# An antibody Fv against a DUF4178 domain

The target is a DUF4178 domain-containing protein from the Asgard group.

Target sequence: MKPKNQELRRIVCAVGGSQVTVEVGEVFYCEFSRHGSVGEDAEFEIDDTTVFTHERTETEYLYPERMKPGWTGGDAERGKWYFKAHRPGKATLTVRTMFRFEVQDVCRIEITVVF

Starting Fv, with heavy (H:) and light (L:) chains each numbered sequentially: VH: QVQLTESGPGLVAPSQSLSITCTVSGFSLTDNPVHWVRQPPGKGLEWLVVIDPEDETGYNSALKSRLSISKDNSKSQVFLKMNSLQTDDTAMYYCARFVLPVYWGQGTTLTVSS VL: DIELTQSPATLSVTPGDSVSLSCRASQSVTDSLHWYQQKSHESPRLLIKYIDELDSGIPSRFSGSGSGTDFTLSINSVETEDFGMYFCQQRGVDGYTFGGGTKLEIK

Backbone model:
Amino acid sequence: MKPKNQELRRIVCAVGGSQVTVEVGEVFYCEFSRHGSVGEDAEFEIDDTTVFTHERTETEYLYPERMKPGWTGGDAERGKWYFKAHRPGKATLTVRTMFRFEVQDVCRIEITVVF
Amino acid sequence: QVQLTESGPGLVAPSQSLSITCTVSGFSLTDNPVHWVRQPPGKGLEWLVVIDPEDETGYNSALKSRLSISKDNSKSQVFLKMNSLQTDDTAMYYCARFVLPVYWGQGTTLTVSS
Amino acid sequence: DIELTQSPATLSVTPGDSVSLSCRASQSVTDSLHWYQQKSHESPRLLIKYIDELDSGIPSRFSGSGSGTDFTLSINSVETEDFGMYFCQQRGVDGYTFGGGTKLEIK
Repeated sequence: MKPKNQELRRIVCAVGGSQVTVEVGEVFYCEFSRHGSVGEDAEFEIDDTTVFTHERTETEYLYPERMKPGWTGGDAERGKWYFKAHRPGKATLTVRTMFRFEVQDVCRIEITVVF
Repeated sequence: QVQLTESGPGLVAPSQSLSITCTVSGFSLTDNPVHWVRQPPGKGLEWLVVIDPEDETGYNSALKSRLSISKDNSKSQVFLKMNSLQTDDTAMYYCARFVLPVYWGQGTTLTVSS
Repeated sequence: DIELTQSPATLSVTPGDSVSLSCRASQSVTDSLHWYQQKSHESPRLLIKYIDELDSGIPSRFSGSGSGTDFTLSINSVETEDFGMYFCQQRGVDGYTFGGGTKLEIK
């Protein structure tokens, strides 16, 4: 049985970058937001997928009542990118926020995986 | 529910070898590393060794020459071997999973005595 | 190799006192510094993970702090169920280390 417990690490990118340690086999997540109708987006990159990988993305609309006919801009959403650590080592998660396909901000999180 | 259970010989003579087994349930050895930790009577915890899902291993450097670890994924078992036992190897031996949430076995006692 | 030195070795207190337990590393460690409680005849129990995060179900009177080489476990208003051993742990790429422990006992 897969446990329902959600003791998953939330990782956050601080100003000037972040350093986070996780364990082999750990699932951890990073939160993001995007708003496609106004040109706001977010993406990530992993520089060494032998160390950790992206497993899945979950999203939800912030204002589901605004997704009805007659509304505009109601597609704001928040989400979680879930990652899994596979082997000891270091790799960088880079998170980019975008406006109209142009990078606005770049944030780097150094992930150290330990046994 | 997650459980780790150690089993071993209890009493062993000096210079012989320890073989102890950790049987796990509630998770797969293909998903999480398993560690061995010992605790001499009345003393602190000493980390010994780890084996991960890909059979990569890490060892306590002071004990590396005497330790080996292996596993059988289909039996959900992790095996610890320690050679050249001395009386100061007398301890409670635990297996543990440290990926959250953390689980420890109840431990098995090894006494090394003539 | 990283060594963790805990002090004091024994701390005698009356229930209701507030206390701090020290863990000092021989070299700088990452945020993977954790604290365990162990009561007589039991396996250790995780209290604090990643320096300052309480594990699920741990009372808020426990807190952790520190960075680099100097770390502290604090217990605000010790309760009778808090007596026992406390260990710090670091987790590194090459392996793990535990501190020698602090015994918290009733005065």

All structures and binding effects described here are predicted by computation, and none was measured in an experiment.

## The heavy and light chain faces

The first variant is H:H35K/H:E56I/H:P101L/L:Y50R. In the parent (the best design so far), H:His35 rests against target Phe115, H:Glu56 forms a salt bridge with Arg87, and H:Pro101 has no lasting contact. L:Tyr50 lies against Arg9 and hydrogen bonds to Arg9, Glu23 and the Thr21 backbone. The variant ranks far worse, and no reliable complex is modelled. Placing positive charges beside Phe115 and Arg9 may be costly, but no single mutation can be blamed.

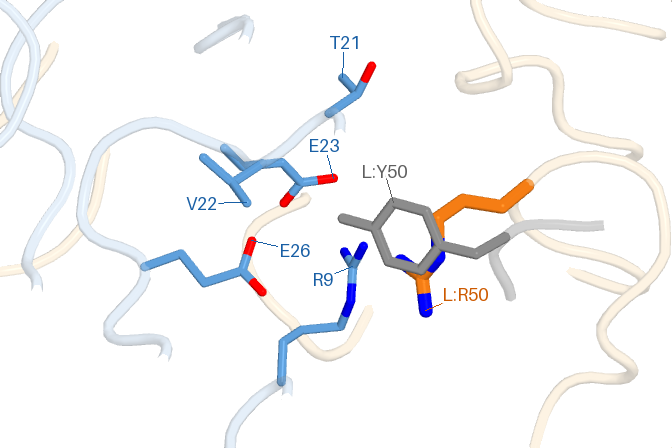
L:Y50R near target Arg9, Thr21 and Glu23, with the old side chain gray, the new one orange and target residues blue. These views use one predicted model apiece and draw its polar contacts as dashes; the text goes by what most predictions agree on, which may be fewer bonds.

H:G58M adds a side chain in CDR-H2, where glycine only grazes target Phe115. Predicted binding is unchanged, and the parent stays. The methionine settles against the phenyl ring, while the H:Glu56 salt bridge to Arg87 disappears, so a gain and a loss may cancel.

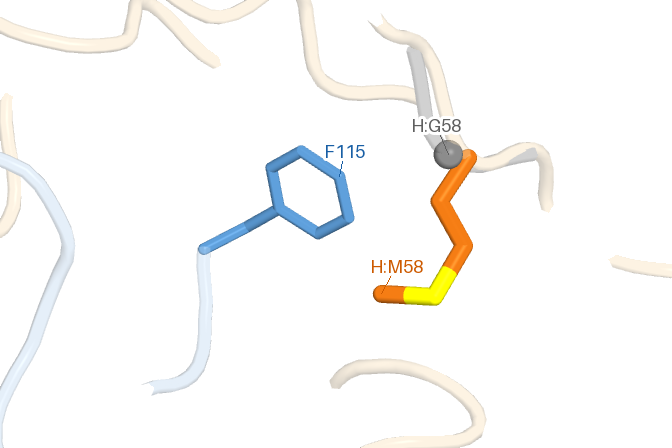
H:G58M beside target Phe115.

L:S56P replaces a CDR-L2 serine that has no persistent contact with the target. This variant ranks about level with the parent and is not kept. Proline makes no lasting contact either, which suggests a peripheral position that tolerates a stiffer backbone.

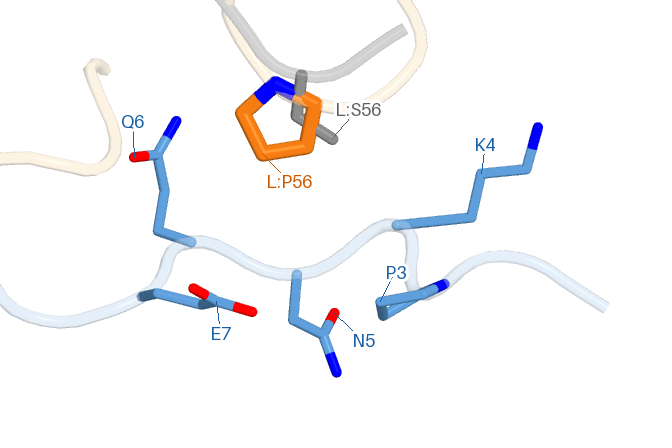
L:S56P with target residues Pro3 through Glu7.

## Charged and polar contacts

In CDR-L3, L:Arg91 lies along target Glu23 and forms a salt bridge with it. With L:R91G, predicted binding is greatly reduced, and the Fv's placement becomes uncertain. Glycine offers neither charge nor side-chain surface, so it probably leaves the carboxylate short of a partner and may also loosen the loop.

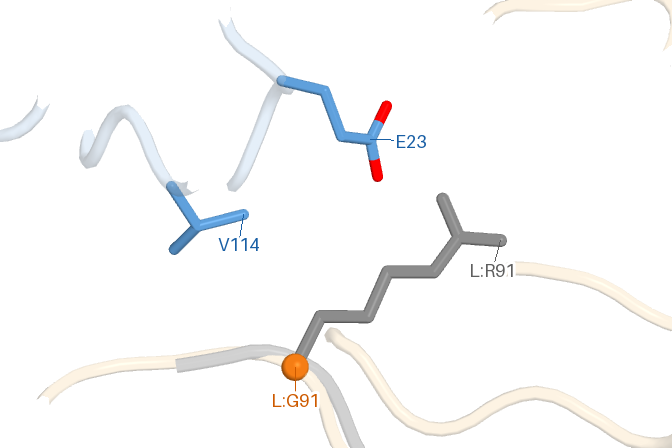
L:R91G overlaid on the parent's pose, with target Glu23 and Val114.

H:D52K reverses the charge of a CDR-H2 aspartate that sits against target Phe115. The variant ranks worse and yields no dependable binding mode. A long, positively charged side chain may be hard to accommodate beside the phenyl ring and the loop carrying target Arg87.

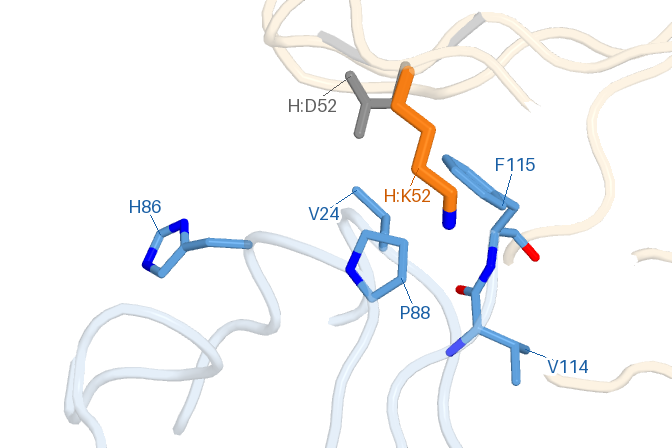
H:D52K overlaid on the parent's pose, near target Val24, His86, Pro88 and Phe115.

L:T30Y/L:K49Y/L:Y50Q/L:S56H alters the light chain alone. L:Thr30 hydrogen bonds to target Thr21, framework L:Lys49 brushes Glu7, L:Tyr50 engages Arg9, Thr21 and Glu23, and L:Ser56 stays clear of the target. Predicted binding is reduced, with no trustworthy structure to inspect. Both variants that remove L:Tyr50 fare badly, consistent with a role for its ring against Arg9, although each carries other mutations.

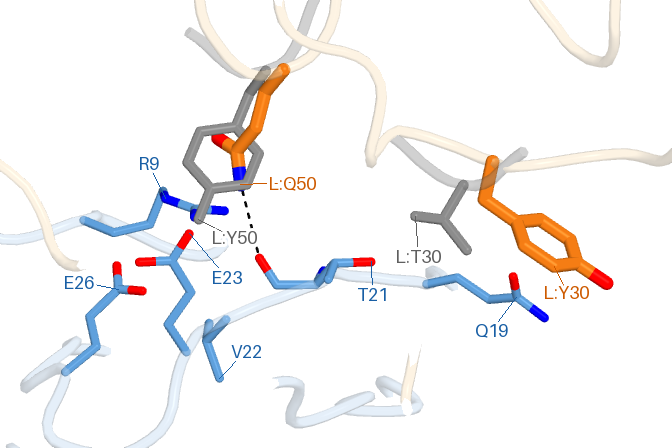
L:Y50Q and L:T30Y near target Arg9, Gln19, Thr21 and Glu23.

## The CDR-H3 and CDR-H1 loops

H:F98L exchanges an aromatic side chain for an aliphatic one in CDR-H3, where the phenylalanine has no regular contact with the target. It ranks far worse, and the complex is no longer modelled with confidence. Target contacts do not explain this. The ring may instead support the loop or the junction between the two chains.

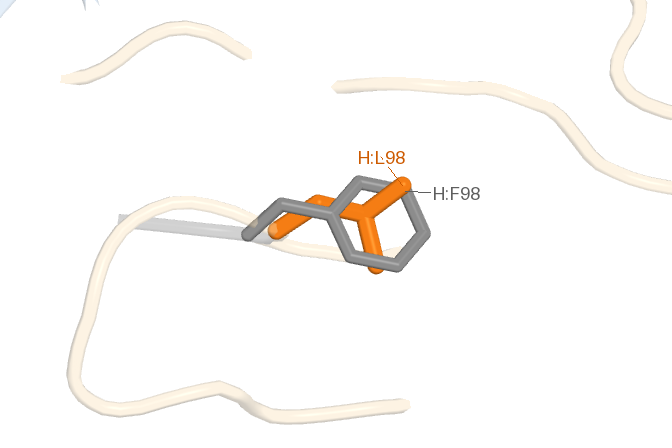
H:F98L overlaid on the parent's pose, with no target residue close enough to be drawn.

H:Pro33, in CDR-H1, nestles against target Val24. Changing it through H:P33M reduces predicted binding and leaves the docking in doubt. Proline provides a compact nonpolar surface on a constrained backbone, and the longer, flexible methionine probably cannot reproduce that fit.

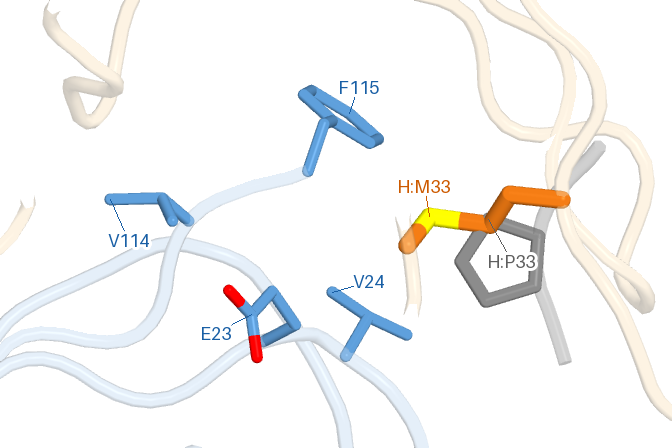
H:P33M near target Glu23, Val24, Val114 and Phe115.

## The edges of the interface

L:V93I lengthens a CDR-L3 valine that makes only glancing contact with target Pro88 and the stretch from Thr112 to Phe115. Predicted binding is improved, and this variant becomes the parent. Isoleucine presses against Gly89, Lys90 and Thr112, so its extra carbon appears to close a gap over the adjoining strands. The gain comes despite the loss of the H:Glu56 salt bridge to Arg87, suggesting that this pair is dispensable.

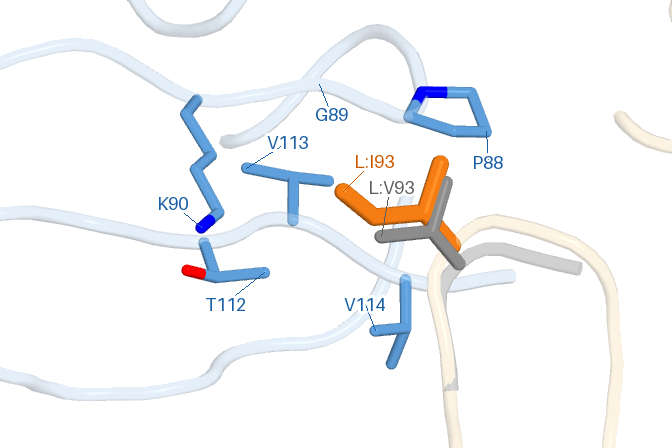
L:V93I beside target Pro88, Gly89, Lys90 and Thr112 through Val114.

L:E53L removes a negative charge from a CDR-L2 position with no sustained target contact. The ranking hardly moves, so the parent is retained. Leucine finds no partner either, and L:Asp31 loses its packing against target Val20. Added hydrophobicity seems to offer little without a surface to cover.

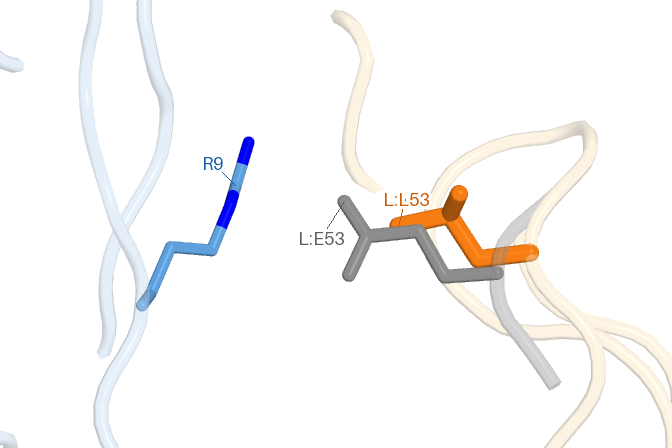
L:E53L near target Arg9.

H:F98I puts a β-branched residue in place of the CDR-H3 phenylalanine, which in the current parent just brushes target Glu23. Predicted binding falls sharply, and no convincing pose emerges. Since leucine and isoleucine both do poorly here, hydrophobicity alone appears insufficient, and the ring's size or flat shape probably matters.

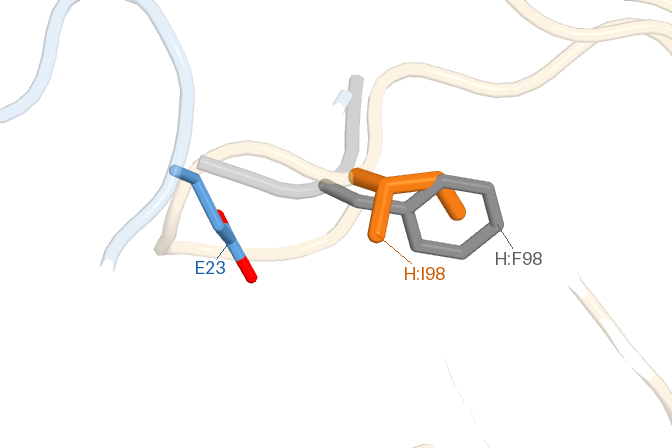
H:F98I near target Glu23.

H:N32Y introduces a ring in CDR-H1, where asparagine lightly touches target Gly25. The variant ranks better and is carried forward. Tyrosine touches Gly25 just as lightly, and the packing of L:Asp31 against Val20 is lost, so the contacts do not account for the gain. An effect on loop shape is possible.

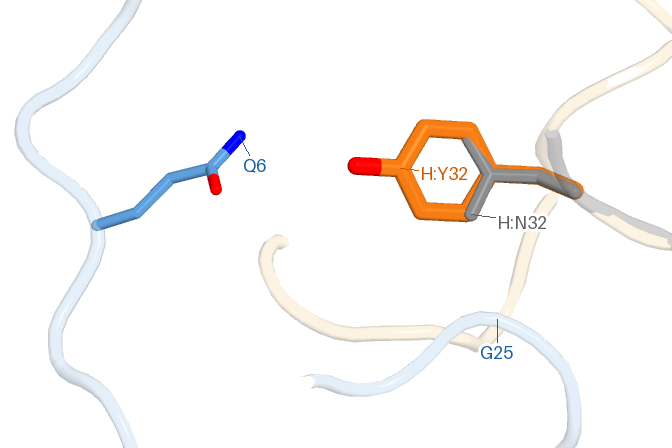
H:N32Y with target Gln6 and Gly25.

## Around Phe115 and the neighbouring loops

H:V50Y enlarges a CDR-H2 valine that lies directly against target Phe115. It ranks far worse, without a credible bound structure. The valine likely helps line a snug recess for the target's C-terminal residue, and a tyrosine would crowd the space that Phe115 needs.

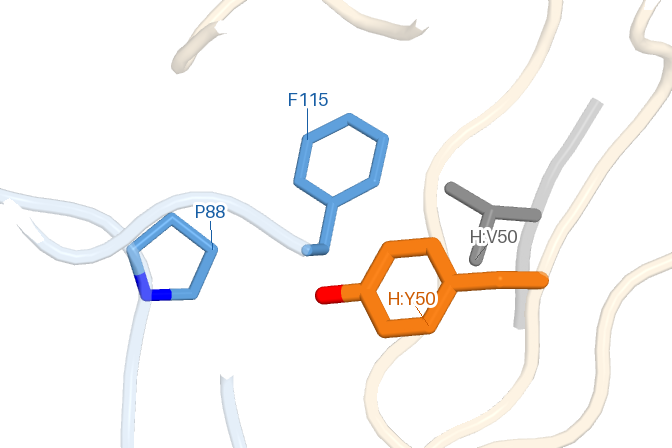
H:V50Y near target Pro88 and Phe115.

H:D52I replaces the aspartate that now contacts both target Val24 and Phe115. Predicted binding is improved, giving a new parent. Isoleucine keeps both contacts and also reaches Arg87. Elsewhere, H:Asp31 gains a salt bridge to Lys84, H:Glu54 meets His86 and L:Arg91 meets Val114, while L:Asp31 loses its bonds to Arg9 and the Thr21 backbone. A compact nonpolar side chain plausibly suits Val24 and Phe115 better than lysine does, though the wider rearrangement may contribute.

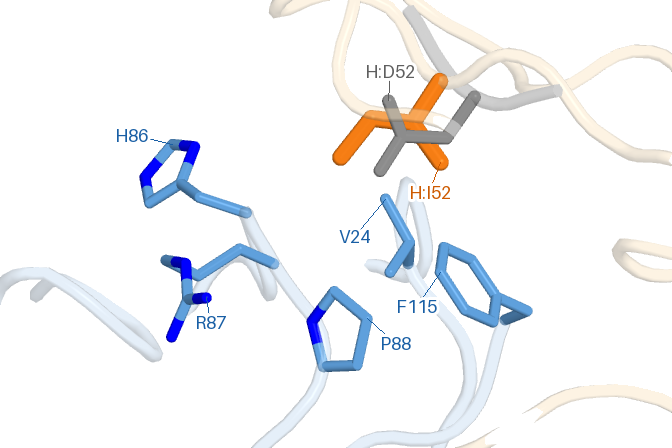
H:D52I among target Val24, His86, Arg87, Pro88 and Phe115.

H:I52D/H:E54Y/H:V99R/H:L100P restores the aspartate while changing CDR-H2 and CDR-H3 further. In the parent, H:Ile52 contacts target Val24, Arg87 and Phe115, and H:Glu54 lies against His86 and hydrogen bonds to it. H:Val99 skims Glu23 through Glu26, and H:Leu100 grazes Gln6 and Glu23. The combination ranks better and becomes the parent.

The pose shifts. H:Arg99 lies against Glu23 and Glu26, forms a salt bridge with Glu23, and makes hydrogen bonds from its own backbone to Glu23 and to the backbone of Val24. H:Tyr54 keeps the His86 interactions and adds Val24. H:Asp52 retains Val24 and Phe115, while H:Pro100 has no stable contact. H:Pro33 gains Glu23 and Phe115, and L:Asp31 regains Val20. The heavy chain's salt bridges to Lys84 and Arg87 are lost, as is the packing of L:Arg91 against Glu23. Arginine suits this acidic patch and tyrosine spans two target loops, but neither is tested alone, so the credit belongs to the set.

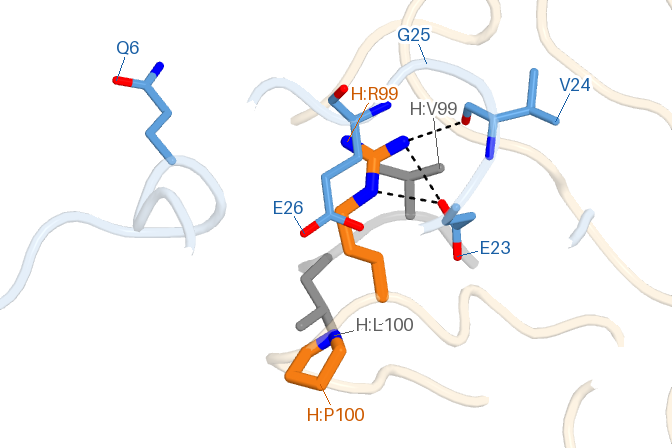
H:V99R and H:L100P near target Gln6 and Glu23 through Glu26.

L:D52S removes a charge from CDR-L2, at an aspartate that makes no enduring contact with the target. Predicted binding is essentially unchanged, and the mutation is not adopted. Serine also stays out of contact, as expected for a position away from the interface.

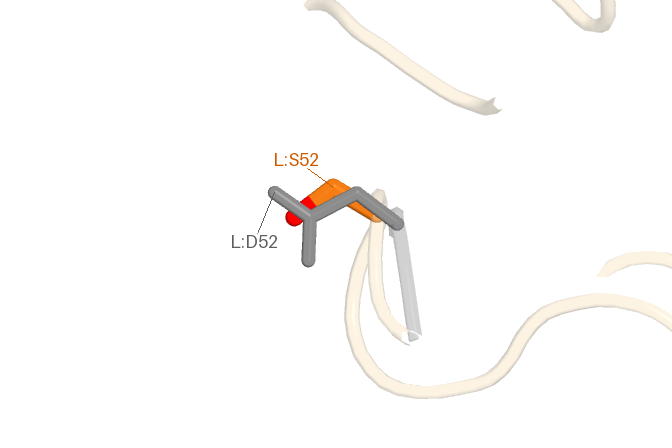
L:D52S, with no target residue close enough to be drawn.

## The assembled interface

The best design differs from the start by H:N32Y/H:E54Y/H:V99R/H:L100P/L:V93I, with H:Asp52 back in its original place. It ranks far better than the starting Fv, and its interface is predicted with confidence.

Final Fv: VH: QVQLTESGPGLVAPSQSLSITCTVSGFSLTDYPVHWVRQPPGKGLEWLVVIDPYDETGYNSALKSRLSISKDNSKSQVFLKMNSLQTDDTAMYYCARFRPPVYWGQGTTLTVSS VL: DIELTQSPATLSVTPGDSVSLSCRASQSVTDSLHWYQQKSHESPRLLIKYIDELDSGIPSRFSGSGSGTDFTLSINSVETEDFGMYFCQQRGIDGYTFGGGTKLEIK

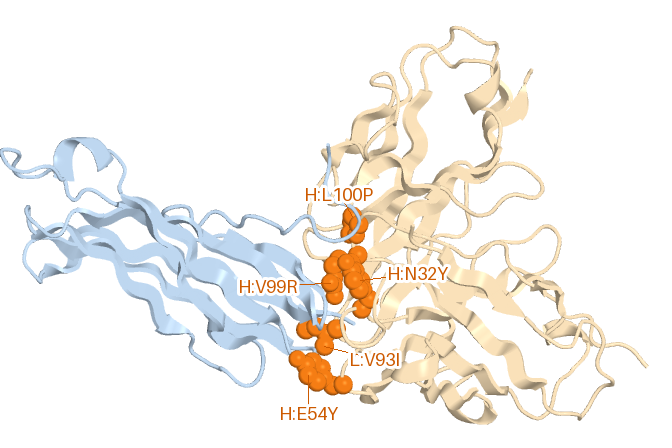
The final complex, with the target pale blue, the binder pale orange and side chains that differ from the start shown as orange spheres.

The predictions favor a close-fitting recess for target Phe115, lined by H:Pro33, H:His35, H:Val50, position H:52 and L:Tyr96, which also hydrogen bonds to the Phe115 backbone. Position H:52 accepts aspartate or isoleucine, with isoleucine preferred in the one direct comparison. Beside this recess, the best design uses H:Tyr54 to span Val24 and His86, and the modestly larger L:Ile93 to cover Pro88 through Lys90 and Thr112.

On the polar side, the models favor arginine near target Glu23, supplied at first by L:Arg91 and in the final pose by H:Arg99. Target Thr21 takes hydrogen bonds from L:Thr30 and L:Asp31, while Arg9 pairs with the L:Asp31 carboxylate and the L:Tyr50 ring. Aromatic residues are favored at H:32 and H:98, although neither makes substantial contact with the target.

The predictions argue against tyrosine at H:50, lysine at H:52, methionine at H:33, glycine at L:91, and leucine or isoleucine at H:98. Replacing L:Tyr50 also looks risky, on less direct evidence. The single mutations tried at L:52, L:53 and L:56, which all lack lasting contact with the target, bring no predicted benefit.